Q: The target is an inhibitor I9 domain-containing protein from Tricholomatineae, with this sequence: MSQSRSIIVFKESASMEDVRHLMDEVKQNGGHITNVYDSLFKGFAAVMSDTQLHTLQSAAKFRSSVIDYIESDGIVTTFA

The starting nanobody, numbered sequentially along its chain, is: EVQLVESGGGLVQAGGSLGLSCSASGLLVRNYFTGWYRQAPGKQREFVARISPAGGLGYADTVKGRFTISRDNAKNTVYLQMNSLKPEDTAVYYCSSLNSNGDGYWGQGTLVTVSS

The predicted pose of the binder on its target:
């Protein structure tokens, strides 16, 4: 079945080190980073399991989180 | 061809307000992260505000509470409402867009001067 790509947008106060640390965590949990952003916003795009996405969404709700918000890219990649 | 055209810059007194517009052609703003950077003479370009395709908002700490970014998808235009302006807000303001695939664009800029 296809997986969707999520865009993880970091708070303005976050550093690119914060972005890198979370990208490493995503990769360690089997996710795949497709894009890294350090212009209009800091963040990355990743394809990840529903479980990991839900973990990040839950973490983003804490005030101390470096994540500002997460949104779906809307692109669906189908694997045969 | 993609074009981003800023308008609304000008001279305003400190404490005043000014609204900027970024009209897009060749892309749909609903599909792009769109926002504003500014650059004062002799300084590095700095982030001001952005709006995501889903409507997620981001602001630089230096403008939070004073500036508001918004989007009108029907007019394919992104706006920056600037209130409580300070002399340090004086800069050329650039509209910028970026989609999730990394395609990015910049406007020509519009000058905002805030006098004391």
């Amino acid at each position: 079945m296809s997986q969707s790509r999520s865009i993880i947008v970091f708070k303005e106060s976050a550093s690119m080190e914060d972005v890198r640390h979370l990208m490493d965590e995503v990769k360690q949990n089997g996710g795949h980073i497709t894009n890294v952003y350090d212009s209009l916003f800091k963040g990355f795009a990743a394809v990840m399991s529903d479980t990991q996405l839900h973990t990040l969404q839950s973490a983003a709700k804490f005030r101390s989180s470096v994540i500002d918000y997460i949104e779906s890219d809307g692109i669906v990649t189908t694997f045969a | 061809e993609v074009q981003l055209v800023e308008s609304g810059g000008g001279l305003v007194q400190a404490g005043g307000s000014l609204g900027l517009s970024c009209s897009a052609s060749g892309l749909l703003v609903r599909n792009y992260f769109t926002g504003w950077y500014r650059q004062a003479p002799g300084k590095q370009r700095e982030f001001v505000a952005r709006i995501s395709p889903a409507g997620g908002l981001g602001y630089a700490d230096t403008v939070k509470g004073r500036f508001t970014i918004s989007r009108d998808n029907a007019k394919n235009t992104v706006y920056l409402q600037m209130n409580s302006l300070k002399p340090e807000d004086t800069a050329v303001y650039y509209c910028s867009s970026l989609n999730s695939n990394g395609d990015g664009y910049w406007g020509q800029g519009t000058l905002v001067t805030v006098s004391s």

A: All structures and binding outcomes here are computed from models of the complex, and none is measured.

Q: Is it true that the binder changes G35P/S52V/L57M would leave binding unaffected?

A: No, predicted binding drops. Binder S52 in CDR2 rests against target Y69 and hydrogen-bonds to target E71, a bond valine cannot make. Binder G35 and L57 only graze the target. The variant has no reliable pose, so its contacts are unknown, and the starting design remains the incumbent.

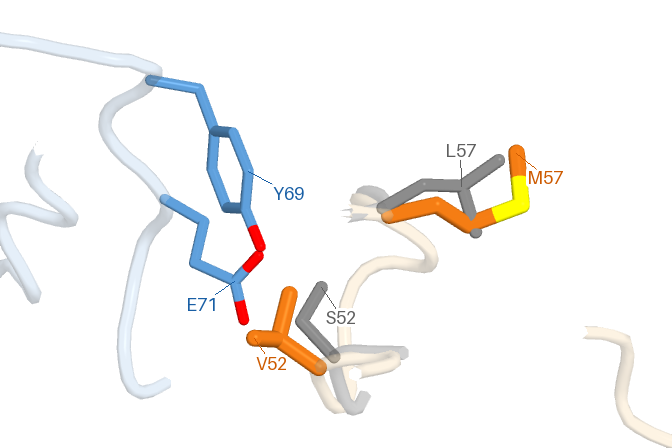
S52V/L57M overlaid on the earlier pose near target Y69 and E71, with old side chains gray, new ones orange and target residues blue. In every panel, a dashed line is a polar contact in that particular model; the text follows the consensus of the predictions, so the two can differ.

Q: Hypothetically, would G35D/S52V/L57Y make this binder worse or better?

A: Worse, the models say, again without a dependable pose. Both rounds remove the hydroxyl at binder position 52, which makes it a suspect, but aspartate at 35 also brings a charge close to greasy target L40.

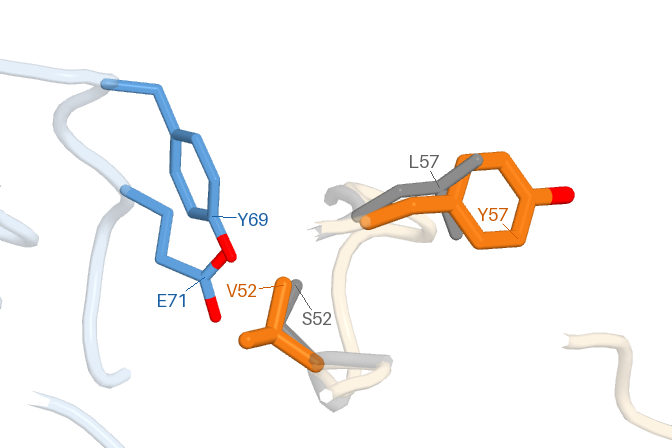
S52V/L57Y overlaid on the earlier pose near target Y69 and E71.

Q: How would F33L/G56I/S100V change the interaction?

A: It is predicted to weaken it. Binder F33 in CDR1 covers target I7, V9 and F41, the backbone of binder G56 bonds to target Y69, and binder S100 in CDR3 bonds to target R5, D73 and the backbone-reaching partner Y37. Leucine offers less surface and valine lacks the hydroxyl, but with no credible complex, neither can be singled out.

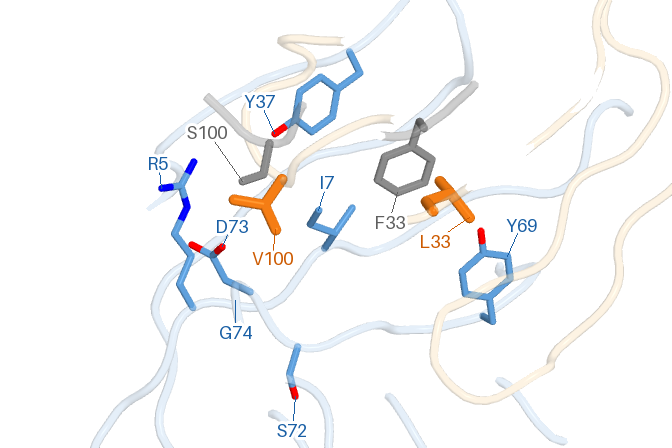
S100V/F33L among target R5, I7, Y37, Y69 and D73.

Q: What's the verdict on L98S/S100L/N101R?

A: Unfavourable, with weaker predicted binding and an uncertain pose. In CDR3, binder S100 and N101 both hydrogen-bond to target R5, while binder L98 brushes target L40 and F41. Swapping those partners for a leucine and a second positive charge may suit target R5 poorly.

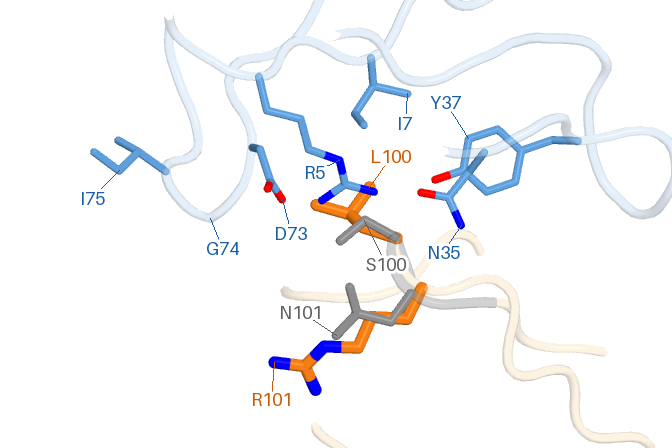
S100L/N101R near target R5, N35, Y37 and D73.

Q: Is G35P/S52R/S96D/S97E a gain-of-affinity combination?

A: No, it reduces predicted affinity, and no convincing pose emerges. Binder positions 35, 96 and 97 all skirt target L40, an unpromising neighbour for two new acids. Arginine also replaces the compact serine that bonds to target E71.

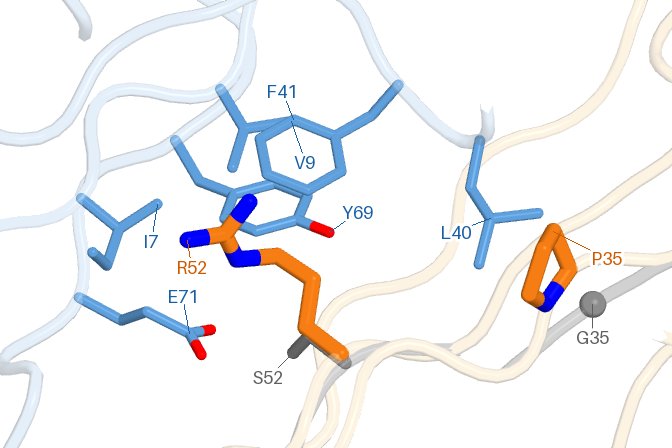
S52R/G35P overlaid on the earlier pose near target L40, F41, Y69 and E71.

Q: How would you characterise the impact of G56R/S97G/S100G on the bound state?

A: The modelled bound state is stabilised, and this becomes the incumbent. Binder R56 trades a backbone bond to target Y69 for packing against it, which suits arginine's long side chain. Binder G100 gives up the bonds to target R5 and D73 but keeps its backbone bond to target Y37, and binder position 97 still just grazes target L40. The serine's side-chain bonds are apparently dispensable here.

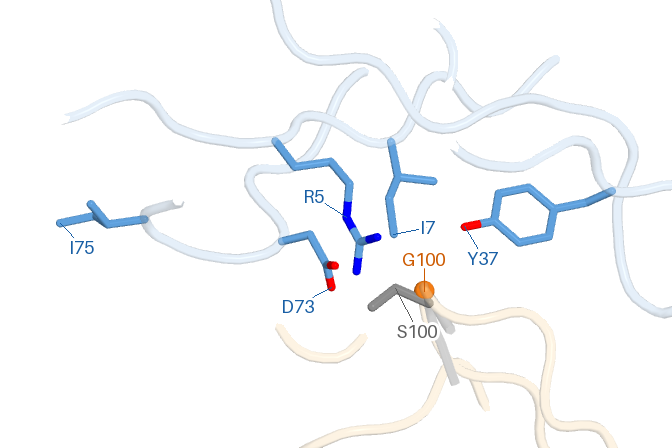
S100G near target R5, I7, Y37 and D73.

Q: Is it true that F33M/L98F/G100R/N101D would leave binding unaffected?

A: No, predicted binding drops sharply and the pose becomes unreliable. In the incumbent, binder F33 and L98 cover a hydrophobic patch around target F41, while binder G100 and N101 make backbone bonds to target Y37 and N35. Losing one ring, adding another and placing arginine near target R5 could each disturb that fit.

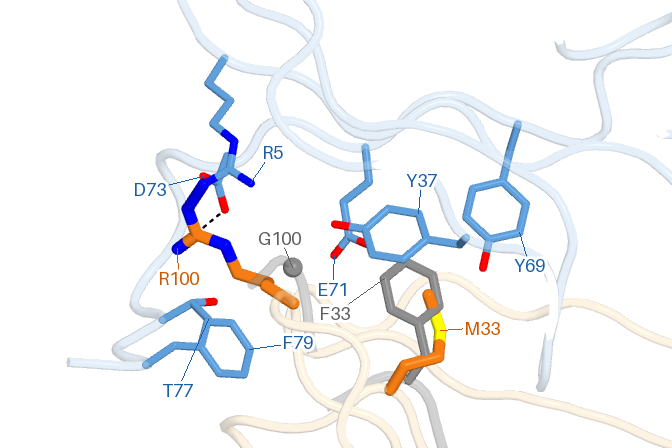
G100R/F33M near target R5, Y37, Y69, E71 and D73.

Q: Would R50I/G97M/L98V make the binder worse or better?

A: Better, by prediction, so all three carry forward. Binder R50 in CDR2 has salt bridges to target E12 and D68 and a hydrogen bond to target Y69. Isoleucine surrenders these and lies against target L40 and F41. Binder V98 keeps contact with target Y37 and L40 but leaves F41, and binder M97 makes no lasting contact. Perhaps a nonpolar neighbour suits this patch better than a charge does.

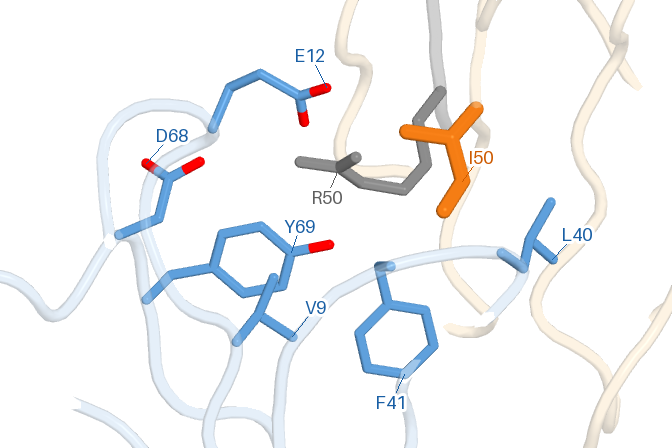
R50I among target E12, L40, F41, D68 and Y69.

Q: How would G104L change the interaction?

A: It is expected to strengthen it, and it joins the incumbent. Binder G104 in CDR3 has no stable contact, and leucine only brushes target S39. So light a touch hardly explains the gain, though replacing glycine might steady the loop.

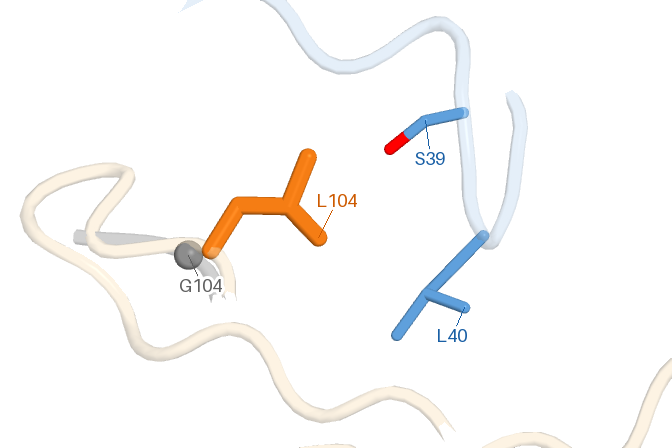
G104L beside target S39 and L40.

Q: What's the verdict on S52G/S96N/L104D?

A: Strongly unfavourable, with much weaker predicted binding and no trustworthy pose. Glycine removes the binder side chain that meets target Y69 and E71. The other two changes put a larger polar group beside target L40 and an acid in place of the helpful leucine. Any of them could contribute.

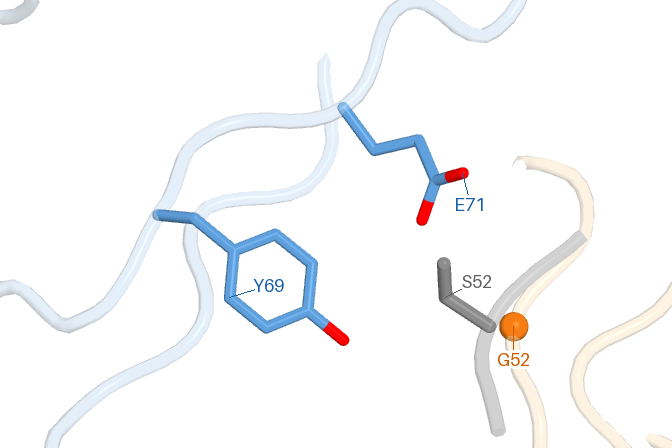
S52G beside target Y69 and E71.

Q: Is A54G/Y59F/G100S a gain-of-affinity combination?

A: No, predicted affinity falls. Binder S100 regains its bonds to target R5 and D73 and touches I7, while binder W106 picks up target L40. In CDR2, binder G54 keeps its backbone bond to target E71 but loses its packing there, and binder F59 loses a faint contact with target E12. Extra hydrogen bonds do not guarantee a better design.

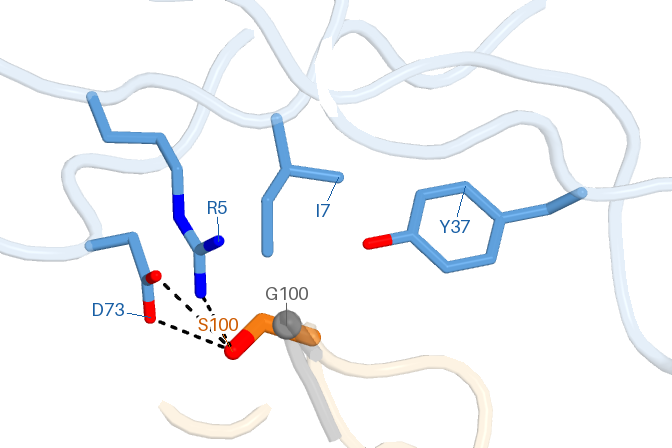
G100S near target R5, I7, Y37 and D73.

Q: How would you characterise the impact of G100V on the bound state?

A: It is destabilised in the model. Valine keeps the backbone bond to target Y37 and adds packing against target R5, I7 and D73, but binder V98 loses its contact with target Y37. The loop, as it stands, may have to shift to fit the branched side chain.

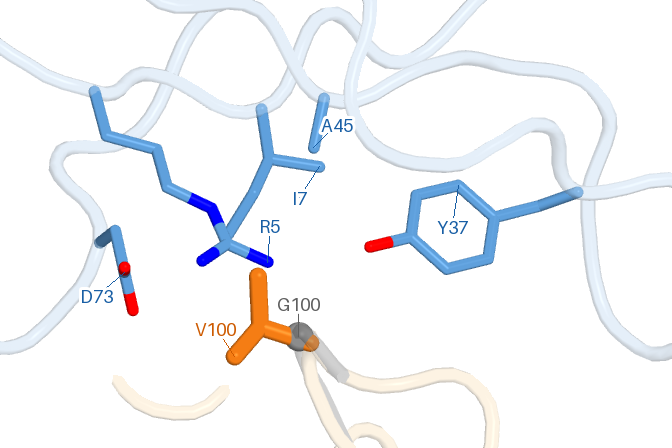
G100V near target R5, I7, Y37 and D73.

Q: Is it true that S52Y/P53E/R56N/L104F would leave binding unaffected?

A: No, predicted binding drops steeply, with no well-defined complex. The changes put a bulky ring where binder S52 meets target Y69 and E71, add an acid near E71, and shorten the binder arginine lying on Y69. They also enlarge binder L104 beside target S39. The cause cannot be isolated.

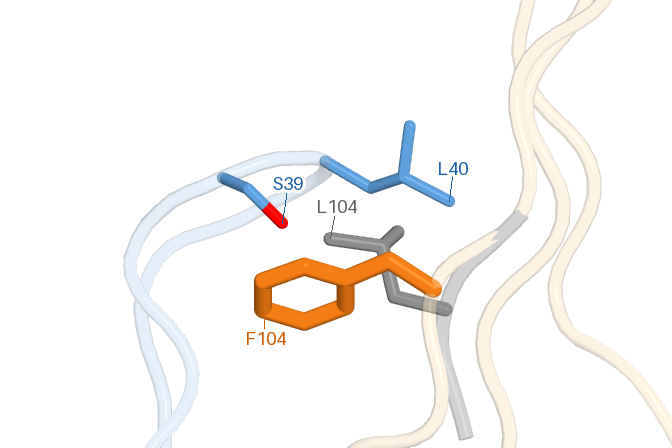
L104F overlaid on the earlier pose beside target S39 and L40.

Q: Hypothetically, would F33H/G100S/N101S make the binder worse or better?

A: Far worse, according to the prediction. Histidine at binder position 33 hydrogen-bonds to target Y69 and still touches I7 and F41, but loses V9. Binder S100 adds contacts with target R5, I7 and D73, while binder S101 loses asparagine's bonds to target R5 and N35. Thinner hydrophobic cover and a looser CDR3 are both plausible causes.

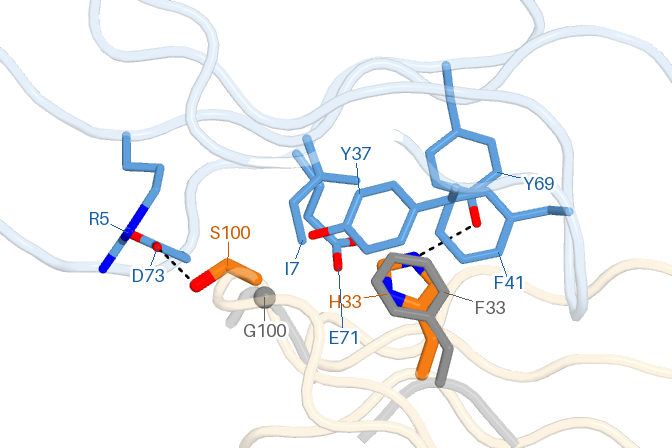
G100S/F33H among target R5, I7, Y37, F41, Y69 and D73.

Q: How would P53R change the interaction?

A: It weakens the predicted interaction. Binder P53 in CDR2 scarcely meets target E71, whereas arginine forms salt bridges with target E71 and D73, plus hydrogen bonds to E71 and the backbone of S72. These contacts don't explain the loss. Proline's rigidity may be worth more than exposed ion pairs.

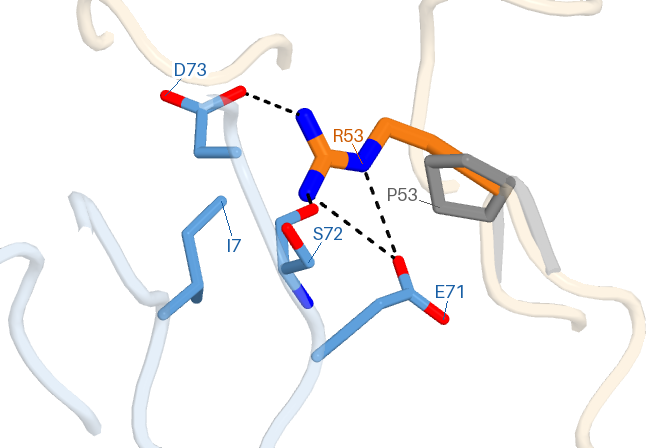
P53R near target E71, S72 and D73.

Q: What's the verdict on F33W/A54E/G55H/G102N?

A: Favourable: predicted binding improves, giving a new incumbent. Binder W33 keeps the packing on target I7, V9 and F41 and hydrogen-bonds to target Y69, which phenylalanine cannot do. Binder E54 gains a bond to the backbone of target S72, despite sitting near the like charge of target E71, which binder H55 grazes. Binder N102 in CDR3 goes from faint contact to bonding with the backbone of target V36 and resting on target Y37.

Elsewhere, binder L104 settles onto target S39 and L40, while binder I50 loses target F41 and binder V98 loses target Y37. The credit belongs to the set.

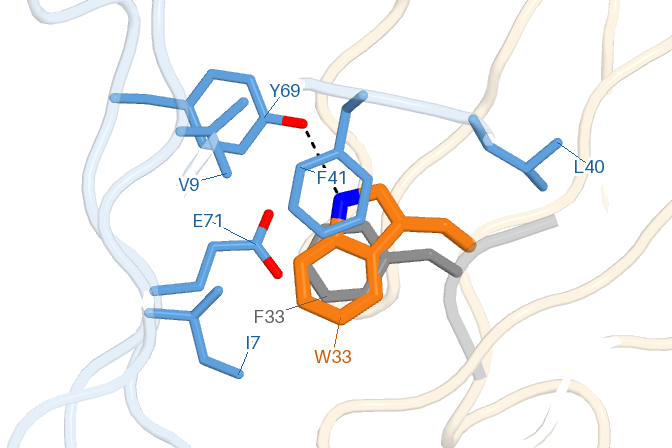
F33W among target I7, V9, F41 and Y69.

Q: Is N102V a gain-of-affinity substitution?

A: No, it greatly reduces predicted affinity. Valine packs against target N35 and Y37, but the hydrogen bond to the backbone of target V36 disappears. This strand seems to need a polar partner that packing cannot replace, so asparagine stays.

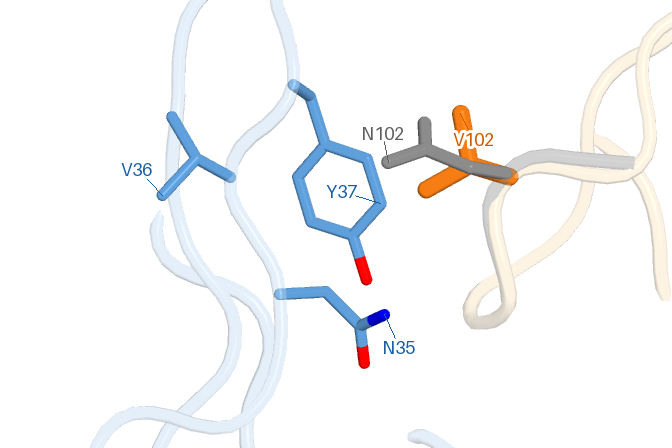
N102V beside target N35, V36 and Y37.

Q: How would you characterise the impact of W33H on the bound state?

A: The modelled bound state is strongly destabilised. Histidine retains the bond to target Y69 and contact with F41 but no longer reaches target I7 or V9. Since the bond survives, tryptophan's broad hydrophobic face is probably what matters.

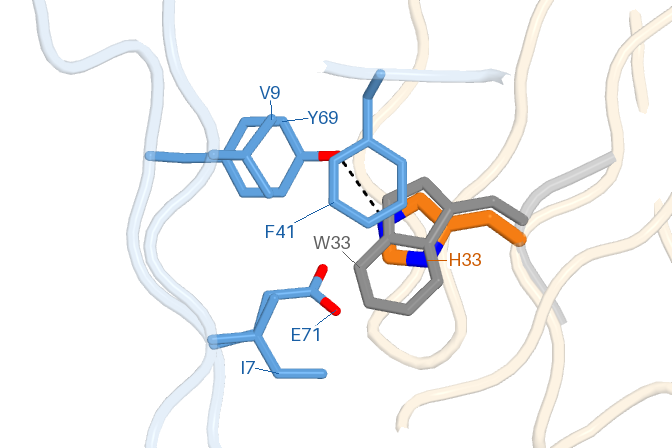
W33H among target I7, V9, F41 and Y69.

Q: Is it true that G100V/N101P/D103N would leave binding unaffected?

A: No, predicted binding rises, and the changes are kept. Binder V100 packs against target I7 and D73, and its backbone now bonds to target N35 and Y37 rather than R5 and Y37. Binder P101 gives up asparagine's bond to target R5 and just brushes N35, while binder position 103 still has no lasting contact. G100V alone hurt an earlier incumbent, so proline or the other changes since then may shape the loop to accept it.

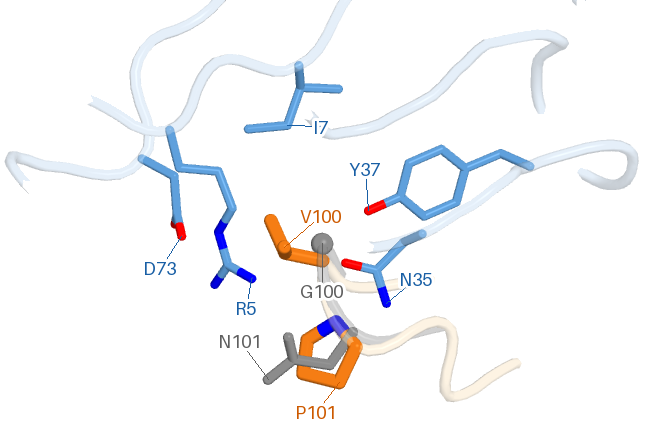
G100V/N101P near target R5, I7, N35, Y37 and D73.

Q: Which design comes out best overall?

A: That one, with far better predicted binding than the start and a confidently modelled interface. Its sequence is: EVQLVESGGGLVQAGGSLGLSCSASGLLVRNYWTGWYRQAPGKQREFVAIISPEHRLGYADTVKGRFTISRDNAKNTVYLQMNSLKPEDTAVYYCSMVNVPNNLYWGQGTLVTVSS

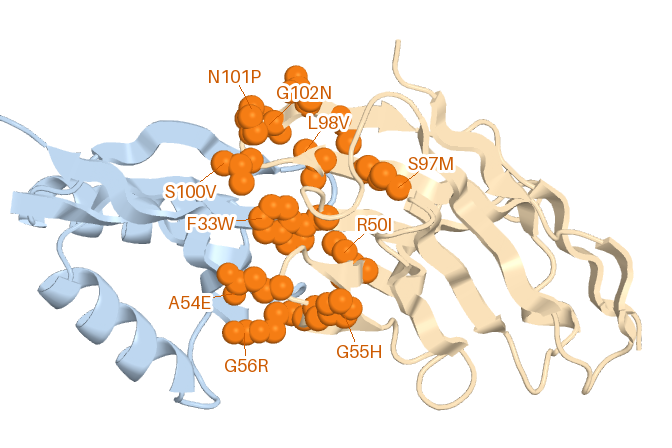
The whole final complex, with the target pale blue, the binder pale orange and side chains that differ from the start as orange spheres.

Q: What does this target want from a binder?

A: The predictions favour hydrophobic cover for target I7, L40 and F41, bordered by well-placed hydrogen bonds. Binder position 33 wants a large aromatic, with tryptophan both covering the patch and bonding to target Y69. Binder Y37, I50, S96, V98 and L104 surround target L40, mostly with nonpolar surface.

Along target N35 to Y37, the models favour asparagine at binder position 102 and backbone bonding from position 100, where valine succeeds only in the design that also has P101 and N103. At target Y69 and E71, they favour binder S52 and P53, with E54 and R56 arriving in successful combinations. Every replacement of S52 loses, though always alongside other changes.

The predictions argue against histidine at binder position 33, valine at 102, arginine at 53 and, less directly, acids near target L40. They also give little reason to chase salt bridges, since the best design does without any.